The target was a bacterial PIN domain-containing protein.

Target sequence: MIILDSGGITKLAERSHEALALLKKLRELDSPLIVPTVVMVESLHGNSPKDANTLRFLRTCVVEEMLPATIATRAAELRRLSRHGSAVDAVVVAHAEPGGTVISTDRVDMARLADYARDVQVIDV

Starting minibinder sequence: MSIKELAKEVEESDPEDIAEILEKYAQSHKAEDWTINEKIIFLILLFKFLRLANKNGKHSKDGKFFYKMLYKVFK

In silico complex, binder last:
């Protein structure tokens, strides 16, 4: 499982020549990059022309529409153990558990949560 | 070495060493044997390489390396 936070989405959704070439290859793979809907709340301006690049990128992703109570409870535990207050970051890490990879731009804060998770790797871009 | 271990090595390396690390991995591991997730992680590491190269003054060889590796993974 490969899952994005809002920072990961921002970097991968850029309009650089290289980001567009990457996006084309991700579409050819039917990429299972996962985005929880709560991350979309952080990533979108909301019914704005500024969302165009992010929405184009999200079409190559799998949107995880469910936040089961078990994941929410685990996310709350990760927040308590790590003393990191971001509910969205904790949900991302809880979805990645076990064995998943989180793509982020804030490795330090995300890694604090991942340290208490089962086999979660963070890659910063 | 696994793709997860490759990502960790890239993280711990100076930007100027990342291209060699990625190339050695692609030479010693057949991309046709990679899972979809492994291919995606390698692509993300290539993208990270180029972002870091751009911040340090992009050279034409960095772009050539990016596309060389991109096509190698998907050929």

All structures and binding changes described here were predicted by computation, and none was observed experimentally.

In trial 1, Ile36→Thr was predicted to be binding-neutral. The binder's Ile36 had only grazed target Leu29 and Pro32, and threonine still grazed Leu29, so the smaller, polar side chain probably had little to lose. The starting design remained the running best.

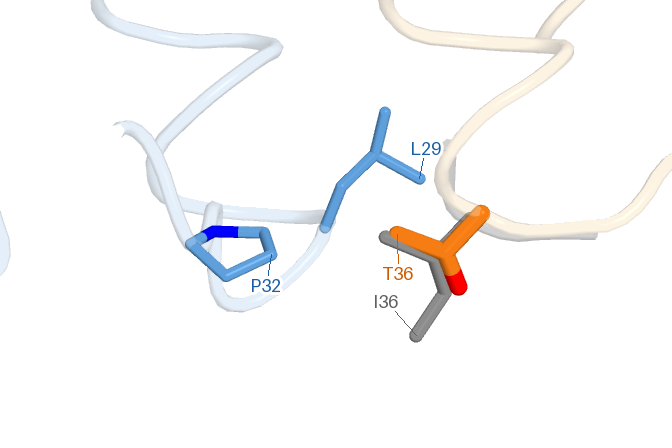
Ile36→Thr beside target Leu29 and Pro32, with the old side chain gray, the new one orange and target residues blue. In every panel, a dashed line is a polar contact in that particular model; the description keeps to bonds found in a majority of the models.

In trial 2, Lys39→Val, Ile40→Trp and Arg51→Tyr seemed to hurt predicted binding badly and were dropped. The binder could no longer be placed reliably, leaving no new contacts to read. Its Ile40 had nestled against target Ile2, Leu26 and Ser31, where tryptophan may have been too bulky, though either other substitution could have contributed.

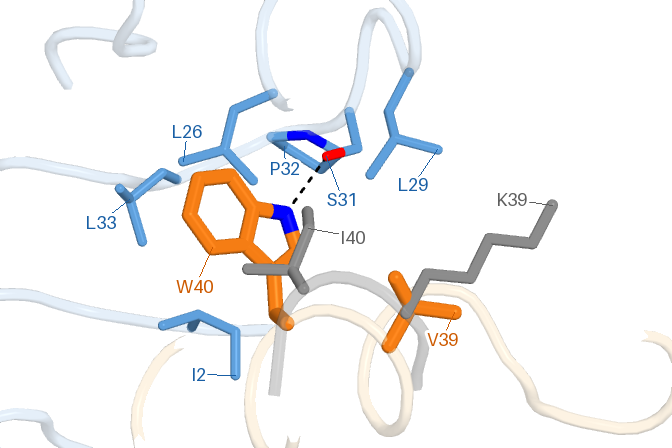
Ile40→Trp and Lys39→Val near target Ile2, Leu26, Leu29 and Ser31.

The short version for trial 3, Arg51→Asn: better predicted binding. The arginine had formed a salt bridge with target Glu14, but also lay against the positively charged target Lys11. Asparagine only brushed Lys11 and Val125, so relief from repulsion may have outweighed the lost bridge. This design became the running best.

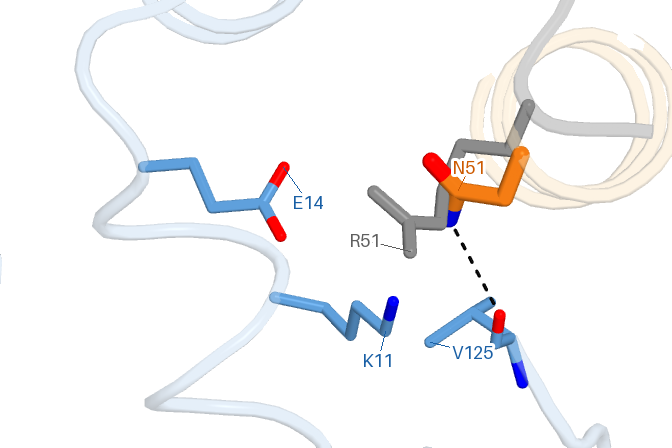
Arg51→Asn near target Lys11, Glu14 and Val125.

The predicted outcome of trial 4, Val10→Ala, Asn54→Lys and Gly63→Arg, was no real change in binding. Binder position 10 stayed clear of the target, Lys54 skimmed target Ser16 and Glu18, and Arg63 gained a salt bridge with Glu18. Meanwhile, the binder's first helix lost contacts with target Gln121 and Ile123, possibly offsetting that gain. The set was not kept.

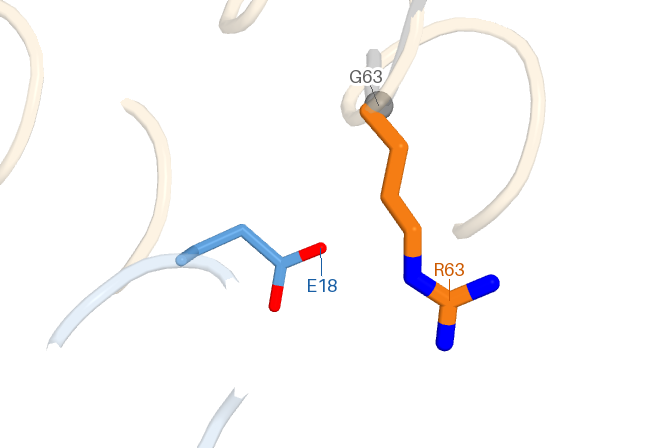
Gly63→Arg beside target Glu18.

In trial 5, Ala7→Met was neutral for modelled binding and was left behind. Alanine in the binder's first helix had rested against target Ile123, and methionine reached Gln121 as well. However, binder Lys4 lost its hold on Gln121, suggesting that one contact had been traded for another.

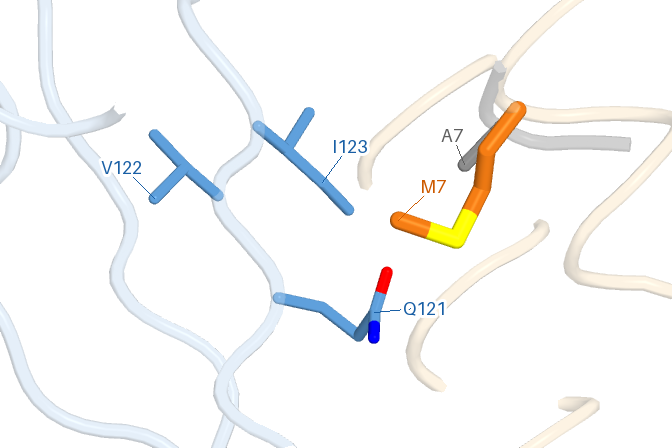
Ala7→Met against target Gln121 and Ile123.

In trial 6, Ile36→Lys, Ile40→Val, Gly63→Arg and Phe74→Ser appeared to help predicted binding, and all were carried forward in a new running best. Binder Lys36 lay along target Leu29 and hydrogen-bonded to the backbone of Asp30, a reach that neither isoleucine nor threonine had offered. Val40 preserved the hydrophobic contact with target Ile2 and Leu26, and Arg63 settled against target Glu18. Ser74 gave up most of phenylalanine's contact with target Lys25 and Leu29, though binder Leu43 and the backbone of Val73 now engaged Lys25. No single substitution could be credited.

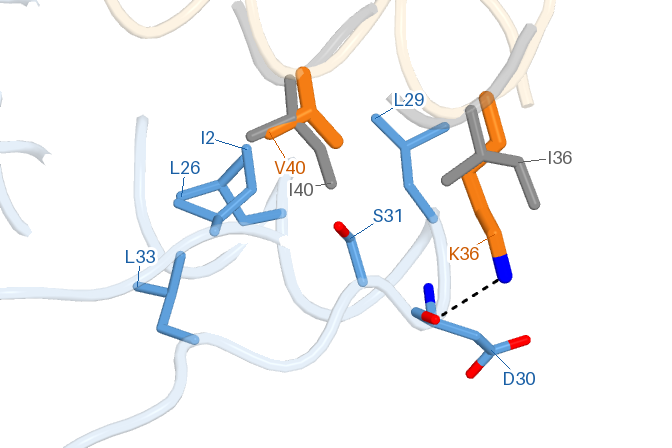
Ile40→Val and Ile36→Lys near target Ile2, Leu26, Leu29 and Asp30.

Trial 7, Ala7→Ile, came down to no likely change in computed binding. Like methionine, isoleucine touched target Gln121 as well as Ile123, while binder Lys4 again lost its backbone hydrogen bond to Gln121. Extra hydrophobic bulk here apparently bought nothing, and alanine stayed.

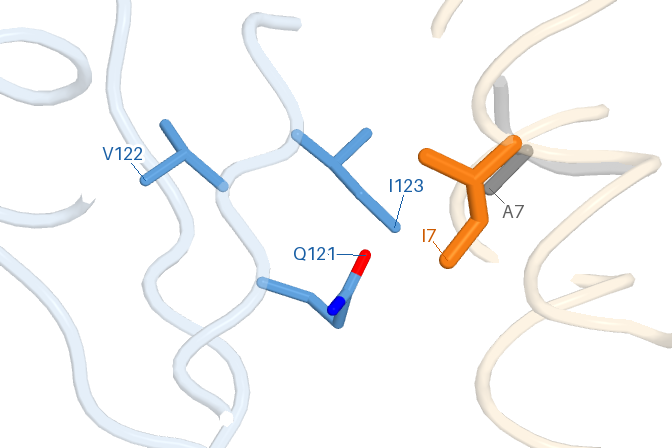
Ala7→Ile against target Gln121 and Ile123.

The outcome of trial 8, Ile44→Thr, Lys48→Phe, Leu70→Gln and Lys75→Arg, was a large predicted loss of binding. Binder Phe48 lay against target Asp124 and Val125 but lacked lysine's salt bridge and hydrogen bond to Asp124. Thr44 put a polar group against hydrophobic target Ile103 and Ile123, Gln70 lost leucine's contact with target Leu22, and Arg75 made no lasting contact. The lost charge pair and poorer hydrophobic matching were both plausible causes, and the set was discarded.

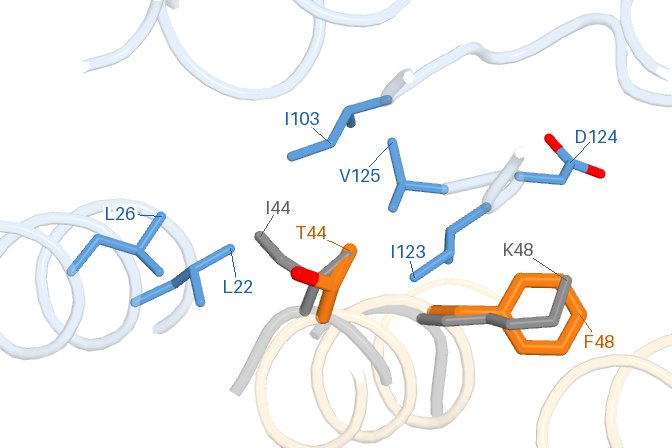
Ile44→Thr and Lys48→Phe near target Ile103, Ile123, Asp124 and Val125.

In trial 9, Phe66→Tyr was binding-neutral in the prediction. The ring in the binder's fourth helix stayed against target Glu18, and the added hydroxyl allowed a hydrogen bond to that residue's backbone. Binder Leu43 lost contact with target Leu22, Lys25 and Leu26, which may have cancelled the benefit. The running best was unchanged.

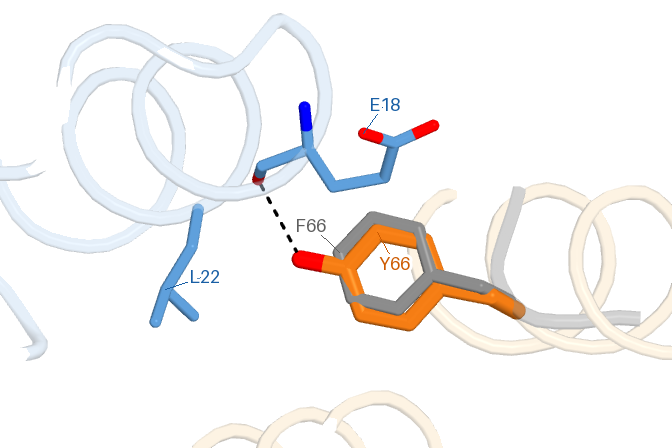
Phe66→Tyr near target Glu18 and Leu22.

In trial 10, Asn37→Gln, Leu50→Ala and Phe66→Tyr seemed to improve predicted binding, and together gave the new running best. Binder Asn37 had scarcely reached target Ile2, whereas the longer glutamine hydrogen-bonded to the backbone of target Gly99. Ala50 still touched target Glu18, Tyr66 repeated its bond to the Glu18 backbone, and binder Phe47 now met Glu18 too. Since tyrosine alone had been neutral, the gain presumably needed at least one of the other substitutions.

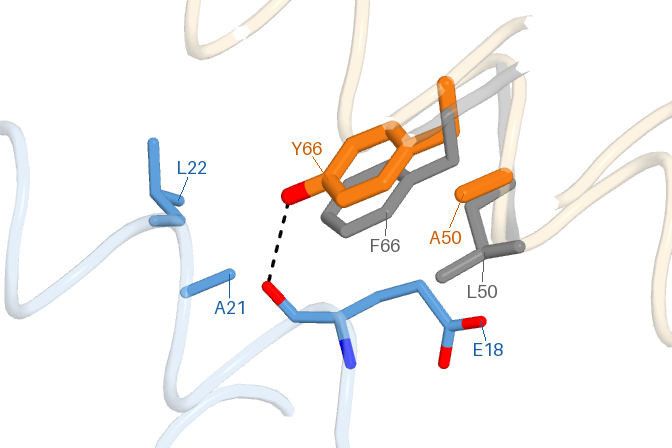
Phe66→Tyr and Leu50→Ala near target Glu18, Ala21 and Leu22.

The short version for trial 11, Glu11→Asp, Lys48→Trp, Asn51→Gln and Arg63→Thr: worse predicted binding. Binder Asp11 kept the salt bridge with target Arg107, and Gln51 remained at the fringe of the interface. Trp48 retained a hydrogen bond to the backbone of target Asp124 but lost the salt bridge, while Thr63 lost arginine's bridge to target Glu18. Leaving those acids without their partners was the likeliest cost, and nothing was retained.

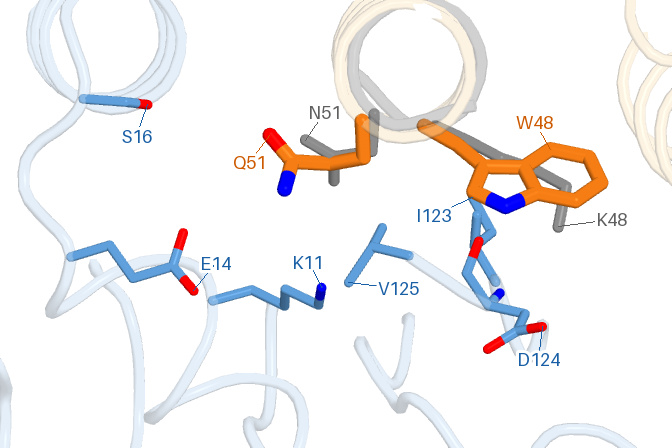
Lys48→Trp and Asn51→Gln near target Lys11, Glu14, Asp124 and Val125.

The computed outcome of trial 12, Lys36→Glu, Lys39→Asp and Phe47→Leu, was a steep loss of binding. Binder Phe47 had spanned target Leu12, Glu18, Ala19, Leu22 and Val125, and the smaller leucine no longer reached Leu12 or Ala19. Glu36 could not donate lysine's hydrogen bonds to the backbone of target Leu29 and Asp30, while Asp39 still touched Leu29. An underfilled hydrophobic patch and new negative charge near Asp30 may both have mattered. The running best stood.

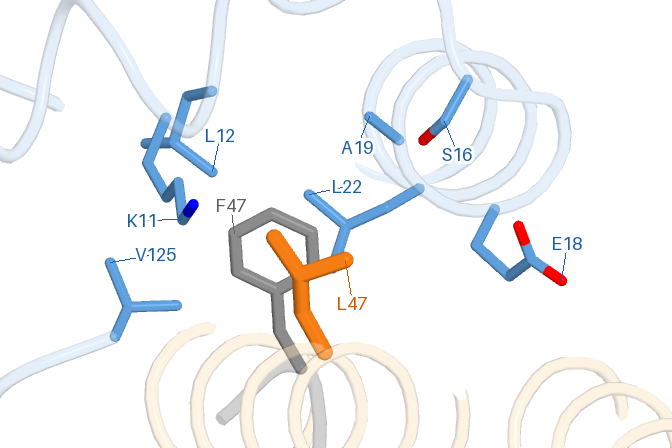
Phe47→Leu among target Leu12, Glu18, Ala19, Leu22 and Val125.

In trial 13, Leu45→Phe, Phe47→Ile, Asn51→Asp and Leu70→Gln were a large loss for predicted binding and were set aside. No dependable arrangement of the complex emerged, so contacts could not explain the result. The set did remove the binder's Phe47 ring, as trial 12 had, and repeated Gln70 from trial 8, making both suspects without isolating either.

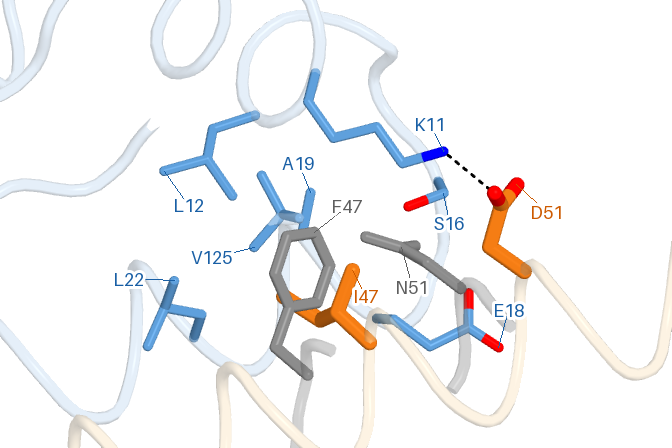
Phe47→Ile and Asn51→Asp near target Lys11, Leu12, Ala19 and Leu22.

In trial 14, Glu11→Arg, Trp34→Leu and Ser74→Met seemed to do nothing for modelled binding and were not adopted. Binder Arg11 replaced the salt bridge to target Arg107 with a pairing of like charges, and position 34 stayed off the interface. Met74 restored the contact with target Lys25 and Leu29 that phenylalanine had once made, while binder Leu43 lost Lys25. These effects could have balanced, or each could have been small.

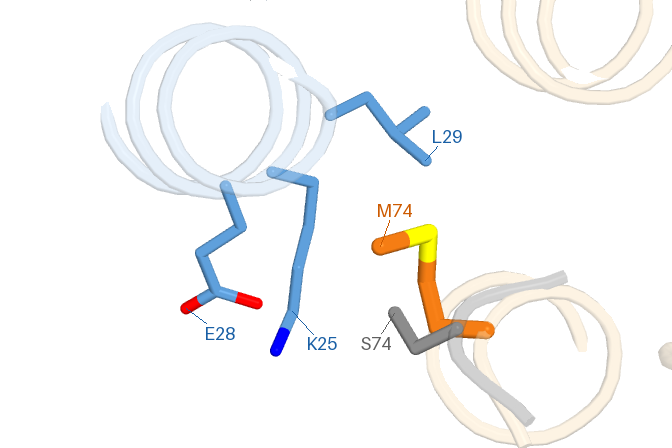
Ser74→Met near target Lys25, Glu28 and Leu29.

Trial 15, Glu11→Arg alone, amounted to no expected change in binding. The binder's arginine again lay against target Arg107 in place of the salt bridge, with no other contacts altered. That bridge therefore seemed to contribute little, perhaps because water screened the charges. Glu11 stayed in the running best.

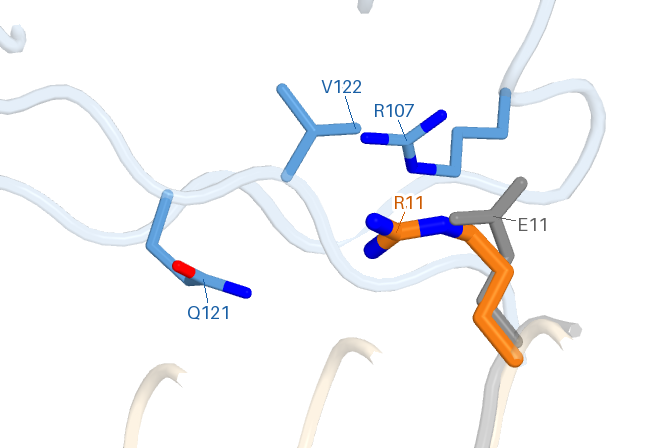
Glu11→Arg beside target Arg107.

The predicted outcome of trial 16, Glu23→Leu, Ile44→Leu and Asn54→Lys, was essentially unchanged binding. Binder position 23 stayed away from the target. Leu44 kept isoleucine's contacts with target Ile103 and Ile123 and added Leu22, suggesting that either hydrophobic shape fitted. Lys54 formed a salt bridge with target Glu18, possibly redundant beside that of binder Arg63. None was carried forward.

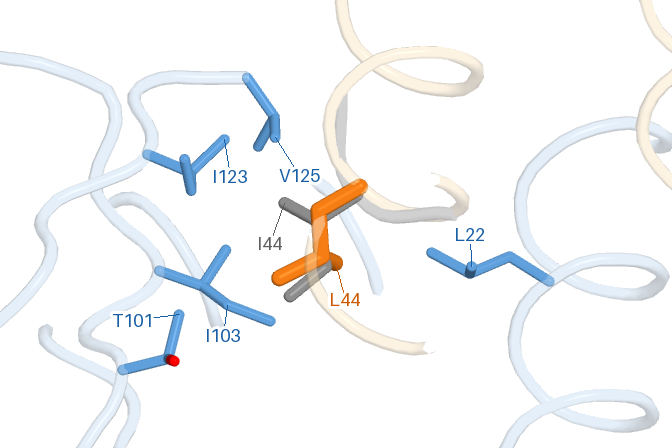
Ile44→Leu near target Leu22, Ile103 and Ile123.

In trial 17, Ala7→Ser, Lys36→Ile and Tyr67→Gly were a loss for predicted binding and were not kept. Binder Ser7 gained a hydrogen bond to target Gln121, but Ile36 gave up lysine's bonds to the backbone of target Leu29 and Asp30. Gly67 lost tyrosine's bond to the backbone of target His17 and its contact with Ala21, and glycine may also have loosened the binder's fourth helix. Either position could have accounted for the decline.

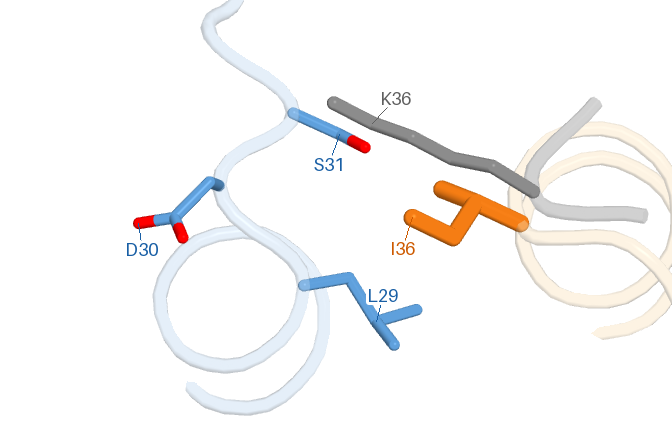
Lys36→Ile near target Leu29, Asp30 and Ser31.

The best design overall came from trial 10 and carried Ile36→Lys, Asn37→Gln, Ile40→Val, Leu50→Ala, Arg51→Asn, Gly63→Arg, Phe66→Tyr and Phe74→Ser. It was predicted to bind far better than the starting design, with a confidently modelled interface.

Final sequence: MSIKELAKEVEESDPEDIAEILEKYAQSHKAEDWTKQEKVIFLILLFKFANLANKNGKHSKDRKFYYKMLYKVSK

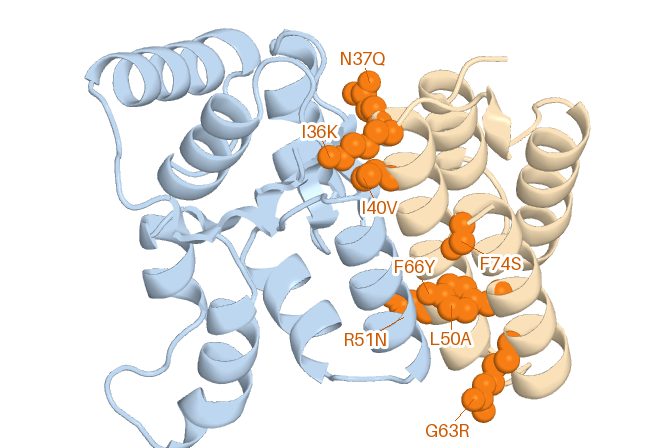
The whole final complex, with the target pale blue, the binder pale orange and side chains that differ from the start as orange spheres.

The predictions favored a hydrophobic core supplied by the binder's third helix: Phe47 across target Leu12, Ala19, Leu22 and Val125, isoleucine or leucine at 44 against target Ile103 and Ile123, and a modest aliphatic residue at 40 against target Ile2 and Leu26. Around it, they favored positive side chains, with binder Lys36 at the backbone of target Leu29 and Asp30, Lys48 at target Asp124 and Arg63 at target Glu18. Binder Gln37, Tyr66 and Tyr67 added hydrogen bonds to the target backbone, and Leu70 covered target Ala21 and Lys25. Most of these preferences rested on combined substitutions, and the only isolated gain came from small, neutral Asn51 beside target Lys11.

Extra bulk at binder position 7 and charge reversal at 11 made no real predicted difference. The predictions argued against arginine at 51 and, with less certainty about individual blame, against shrinking Phe47, putting aromatics at 40 or 48, making 44 or 70 polar, placing acids at 36 and 39, or removing the side chain of Tyr67.